Researcher: The target is dUTP diphosphatase.

Target sequence: MASQTIKIQYLDESIPKLTYVGGKSDWIDLAAAETVTLKAGEFRLIHLGVAMKLPEGYEAHIAPRSSTFKNYGILQANSVGVVDSSYCGANDWWKMPVYATRDVIIEKGSRIAQFRIMEIQPTLTFVEGALDGADRGGFGSTGI

Starting binder: GRKLTPQELGPRIEELMAAAPDDDEEFSARLSQGLAALRASPGYQLMFQGFMANEGEPAPYSPEEEAEIEESMRQALQEVLDDLESR

Co-folded model of the target and the binder:
Amino acid sequence: MASQTIKIQYLDESIPKLTYVGGKSDWIDLAAAETVTLKAGEFRLIHLGVAMKLPEGYEAHIAPRSSTFKNYGILQANSVGVVDSSYCGANDWWKMPVYATRDVIIEKGSRIAQFRIMEIQPTLTFVEGALDGADRGGFGSTGI
Amino acid sequence: GRKLTPQELGPRIEELMAAAPDDDEEFSARLSQGLAALRASPGYQLMFQGFMANEGEPAPYSPEEEAEIEESMRQALQEVLDDLESR
């Protein structure tokens, strides 16, 4: 895959510069830009400290890290966050909507999310018709 | 028995997660299904949509609406816990 250059704006100098972690993931960690105190049952937009101008034809997907629920008791409220390339203004800060399942304090710098960019997909057109290919199987069909 | 509060439900679910083996595919599938059901619950949807439409502030629901929303979300969390414990 070709390298892409992204203009990035950080909320302030305290926000760590984004980088890949550990060499084997195509995801980049995102950290809470502020300390937040949450009560069980509360929804909150958590500031992620960055804004970006994504390349044309790309979008960003923001997801929790595998440890986010275990460590912080929060769910990303919209499942996967999608940032399209039109979200590129100077005040279009990235935020993570969360739902707290317990009381928790999330300290500034806690890596609660991750993202990657992906090319947008082609437009699809559907044509109805019976399928005539051989069945592949796969939902336990060979064992049932 | 009394209803469990959200403060009781969350930690119980976390205890089950900590005890489950990392490669327990049935547990992971049940947890994923439970969390999806929570997100689909009426109270969760109403609260989340109001929250997003109100720029990250709670929507001004009536006290009766708030109680119904809170109970809907509590029940969904209870169902997650009950399903995980039934293994």

Modeller: All structures and binding effects here are computed predictions, so experiments might show something different.

Researcher: F48Y changes helix 3 of the starting binder, which has no reliable placement on the target to read contacts from. Good idea or bad idea for binding?

Modeller: Neither, really. Predicted binding holds steady, so the start remains the parent sequence, the best design so far. Y48 is modelled against target F43, A77, N78 and P97, but the added hydroxyl brings no evident benefit.

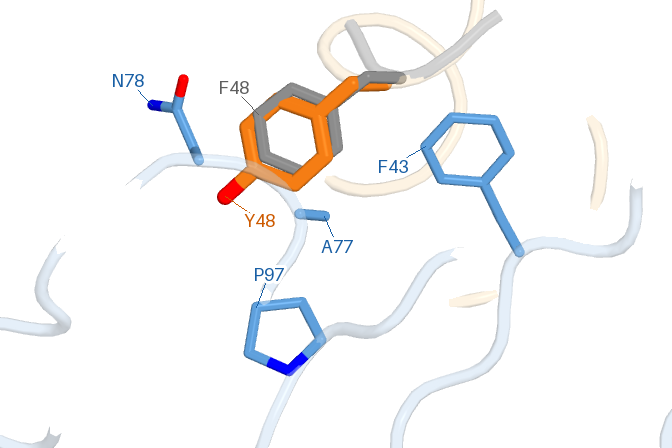
F48Y beside target F43, A77, N78 and P97, with the old side chain gray, the new one orange and target residues blue. The close-ups each come from a single predicted structure, whose polar contacts are dashed; the text counts only contacts that most of the models share.

Researcher: Binder E14, in helix 1, likewise has no dependable contacts. Say whether E14W hurts or helps.

Modelled binding is the question: does it change?

Modeller: It helps greatly in the prediction, and this variant becomes the parent sequence. W14 hydrogen-bonds to the backbone of target F69 and K70 and rests against F69, G73 and R102. The indole probably anchors the helix by offering both a broad surface and an NH donor, which glutamate's side chain lacks.

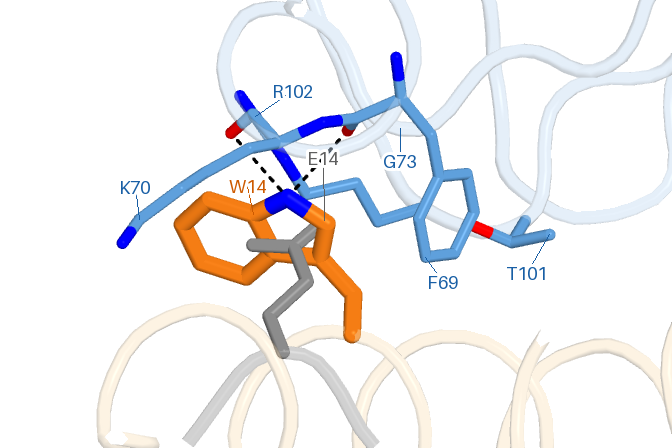
E14W with target F69, K70, G73, T101 and R102.

Researcher: Binder F48 now sits against target F43, A77, N78 and P97. Is binding impaired by F48E?

Modeller: Yes, predicted binding is severely impaired, so F48 stays. E48 keeps only A77. Binder M73 gains target F43, but binder W14 and M52 lose target G73 and L45, respectively. A carboxylate likely fits poorly on this largely nonpolar patch.

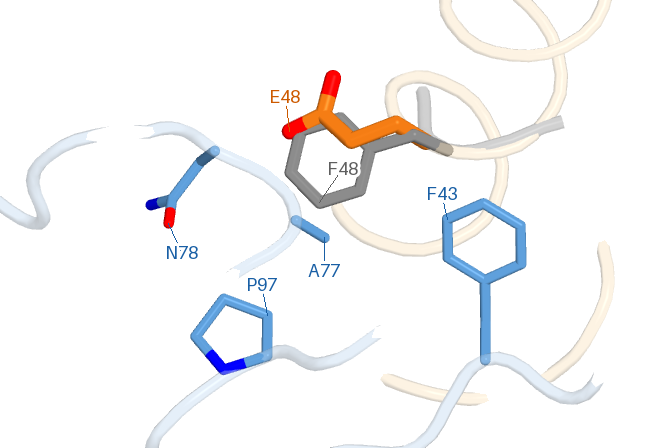
F48E with target F43, A77, N78 and P97.

Researcher: Binder R39, in helix 2, only grazes target L75, Q76, A77 and S79. Is R39V a good idea or a bad one?

Modeller: Bad idea; computed binding drops sharply, and the swap is discarded. V39 just brushes S79, and binder W14 loses target G73. Valine's short reach and poor helix-forming tendency may both contribute.

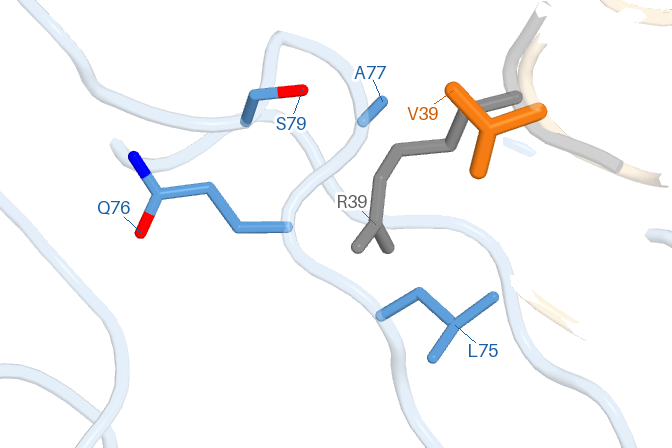
R39V with target L75, Q76, A77 and S79.

Researcher: Say whether R39I, replacing the same lightly touching arginine, hurts or helps.

Modeller: It hurts predicted binding, though less than valine, and R39 stays. I39 leans on target L75. Its extra carbon may recover some reach, although it shares valine's branching next to the backbone.

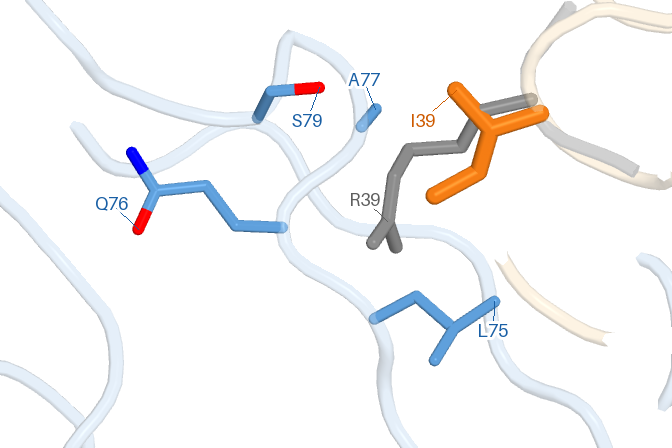
R39I with target L75, Q76, A77 and S79.

Researcher: Binder G10, in helix 1, makes faint contact with target T101. Is binding impaired by G10S?

Modeller: Yes, badly, according to the prediction, so G10 is kept. S10 presses on T101, while binder Q7 loses target A40, binder P11 loses target R102, and binder W14 loses its hydrogen bond to target F69. Even a small side chain seems to wedge this helix away.

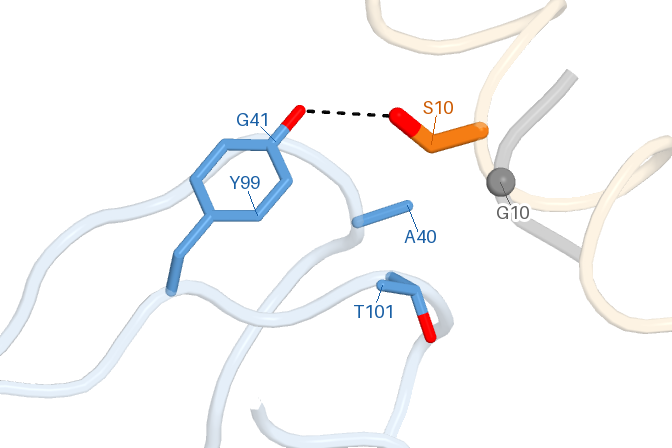
G10S with target A40, G41, Y99 and T101.

Researcher: Binder Y44, in helix 3, contacts target F43, A77 and Y99 and hydrogen-bonds to the A77 backbone. Y44F: good idea or bad?

Modeller: Good idea; predicted affinity rises, making E14W/Y44F the parent sequence. F44 gives up the hydrogen bond but keeps all three neighbours. Binder L38 and R39 settle onto target L75 and A77, respectively, though binder W14 loses target G73. Burying the hydroxyl may have cost more than its bond repaid.

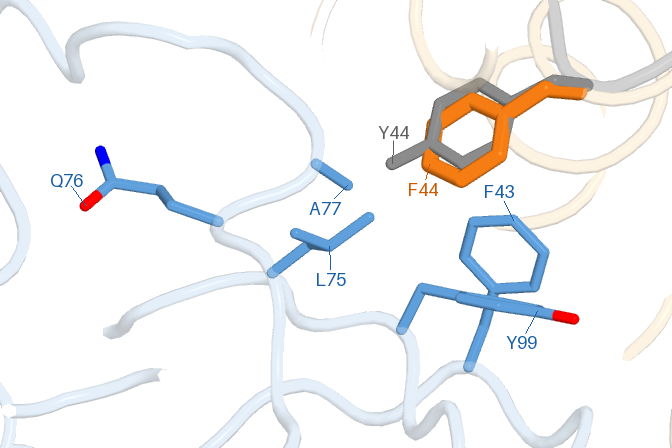
Y44F with target F43, L75, Q76, A77 and Y99.

Researcher: Binder R39 now lies against target A77 and S79, hydrogen-bonding to S79. Does R39I hurt or help in this background?

Modeller: Neither, in the prediction, so the parent sequence stands. I39 again meets target L75, which binder L38 lets go. The same swap was costly alongside binder Y44, so its effect appears to depend on context; the contacts don't explain why.

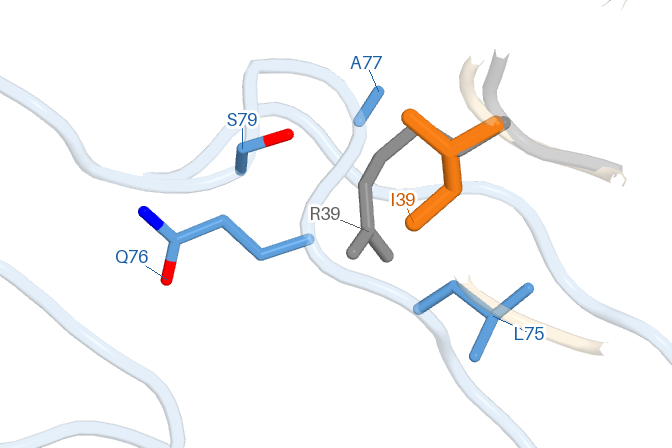
R39I near target L75, Q76, A77 and S79.

Researcher: Is binding impaired by R39K, which replaces that same partner of target S79?

Modeller: No, modelled binding is preserved, though without a gain R39 stays. K39 hydrogen-bonds to the backbone of target Q76 instead, and binder L38 loses target L75. One long, flexible donor can plausibly stand in for another.

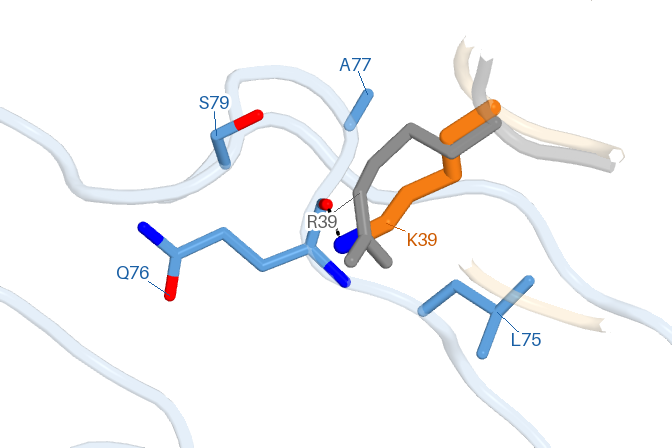
R39K with target L75, Q76, A77 and S79.

Researcher: Binder F44 touches target F43, A77 and Y99. Is F44I a good idea or a bad one?

Modeller: Bad idea; expected binding falls steeply, and F44 is retained. I44 keeps A77 and Y99 but misses F43, and binder L31 loses target F69. Hydrophobicity alone seems insufficient: a branched chain probably cannot fit where a flat ring does.

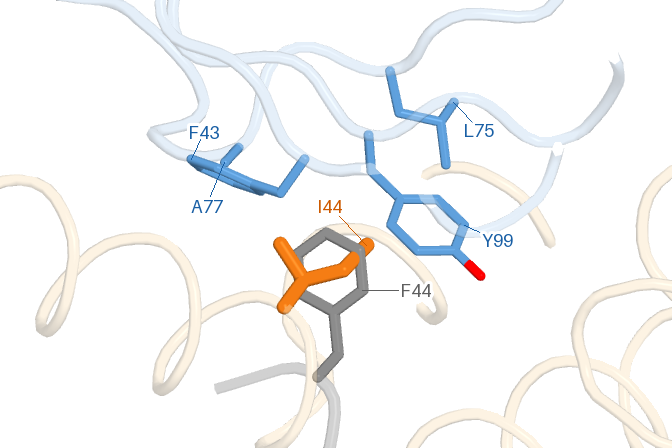
F44I with target F43, L75, A77 and Y99.

Researcher: Binder M17, in helix 1, rests on target F69 and K70. Say whether M17A hurts or helps.

Modeller: It helps predicted binding, and the swap joins the parent sequence. A17 keeps only F69, but binder I13 gains F69, binder W14 regains target G73, and the backbone of binder A20 hydrogen-bonds to target K70. Binder L38 loses target L75. Trimming methionine likely lets helix 1 seat more closely.

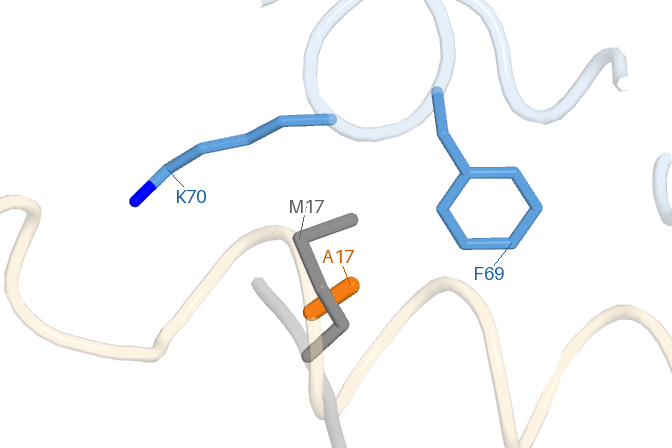
M17A with target F69 and K70.

Researcher: Binder F48 still contacts target F43, A77, N78 and P97. Is binding impaired by F48H?

Modeller: No, it's predicted to be preserved, and the parent sequence is unchanged. H48 keeps all but P97. Taken with tyrosine and glutamate, this suggests the position needs a ring and tolerates some polarity.

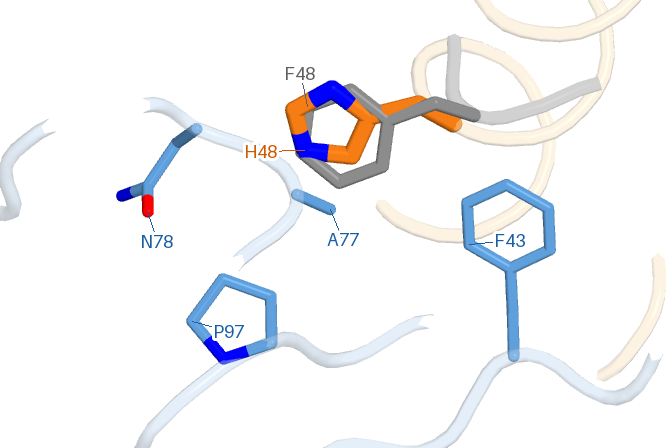
F48H with target F43, A77, N78 and P97.

Researcher: Binder M52, in helix 3, touches target L45. M52Q: good idea or bad?

Modeller: Neither, really. Computed binding holds steady, and M52 stays. The more polar Q52 makes no lasting target contact, so the L45 contact probably contributes little.

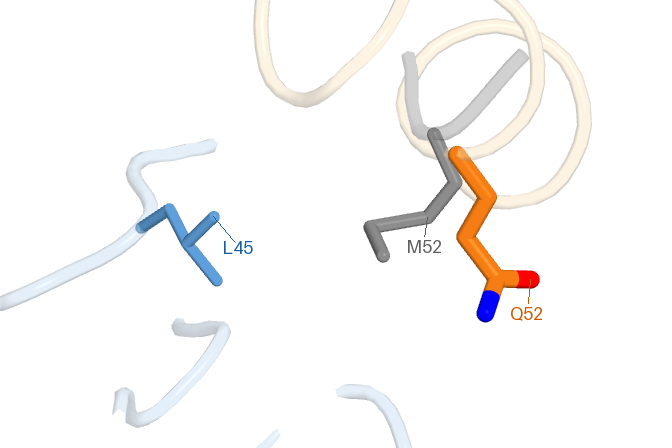
M52Q with target L45.

Researcher: Say whether M52L, at that same spot by target L45, hurts or helps.

Modeller: Neither, as modelled, and it isn't carried forward. Leucine is nonpolar, yet it too lacks a consistent target contact, which supports reading this position as peripheral.

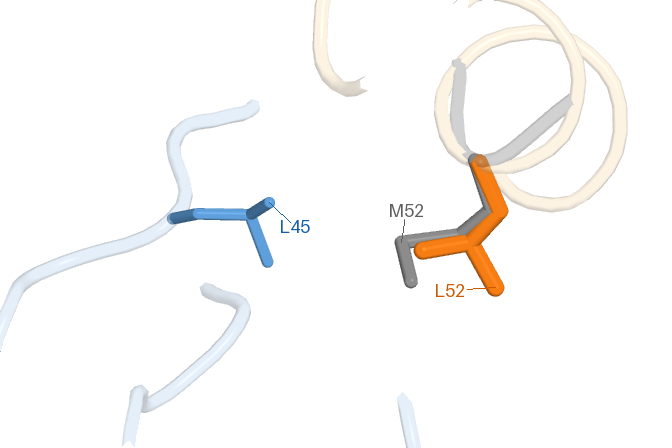
M52L with target L45.

Researcher: Binder L38, in helix 2, only skims target L75 and Y99. Is binding impaired by L38F?

Modeller: No, predicted binding is about the same, so L38 stays. F38 contacts both residues more fully, but binder I13 loses target F69 and binder F44 loses target L75. The larger ring's gains and losses may cancel.

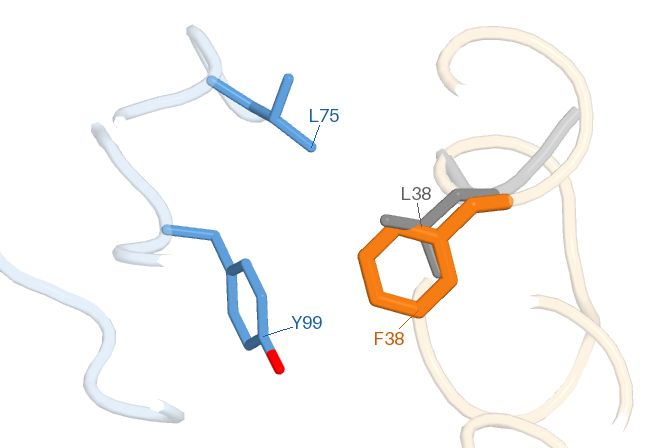
L38F with target L75 and Y99.

Researcher: Binder L16, in helix 1, has no persistent contact with the target. Is L16I a good idea or a bad one?

Modeller: Neither; expected affinity hardly moves, and the parent sequence stands. I16 also stays off the target, which is presumably why this conservative swap matters little.

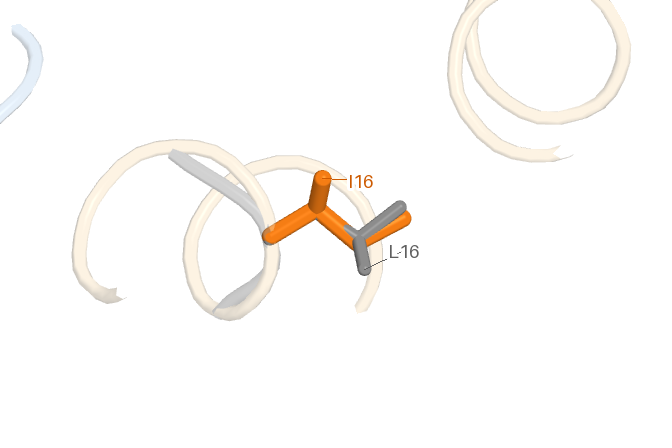
L16I, with no target residue close enough to be drawn.

Researcher: Binder F44 now sits among target F43, L75, A77 and Y99. Say whether F44S hurts or helps.

Modeller: It hurts predicted binding, so F44 remains. S44 holds no stable target contact, and binder F51 loses target R44 and L45, though binder L38 gains target L75. Removing the ring likely leaves a gap. The contacts don't explain why isoleucine cost more, and the two swaps had different parent sequences.

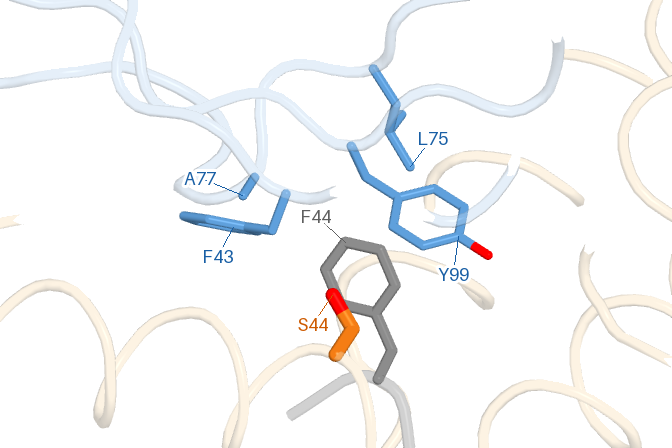
F44S with target F43, L75, A77 and Y99.

Researcher: Which variant ranks best overall?

Modeller: E14W/M17A/Y44F, which is predicted to bind far better than the start and has a confidently modelled interface.

Its sequence: GRKLTPQELGPRIWELAAAAPDDDEEFSARLSQGLAALRASPGFQLMFQGFMANEGEPAPYSPEEEAEIEESMRQALQEVLDDLESR

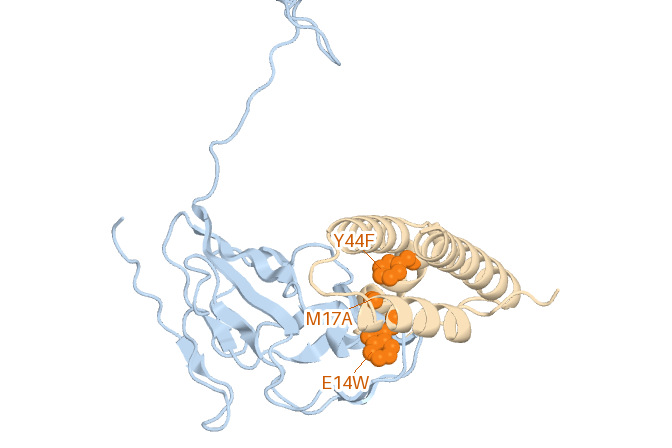
The whole final complex, with the target pale blue, the binder pale orange and the E14W/M17A/Y44F side chains as orange spheres.

Researcher: What does this target want from a binder?

Modeller: The predictions favor aromatic anchors on two patches. Around target F69 and K70, they favor tryptophan at binder position 14, for packing and backbone hydrogen bonding, flanked by small residues: glycine at 10 and alanine at 17. Binder I13, L31 and L35 also contact F69, and binder D22 forms a salt bridge with K70, though no swap tests these.

Around target F43 and A77, they favor phenylalanine at binder position 44 and a ring at 48, where histidine also serves. Binder M47 and F51, also untested, help cover F43. Arginine or lysine suits binder position 39, while isoleucine is tolerated only in the F44 background. Binder positions 16, 38 and 52 accept the swaps tried without benefit.

The predictions argue against added bulk at binder positions 10 and 17, valine at 39, glutamate at 48, and losing the ring at 44.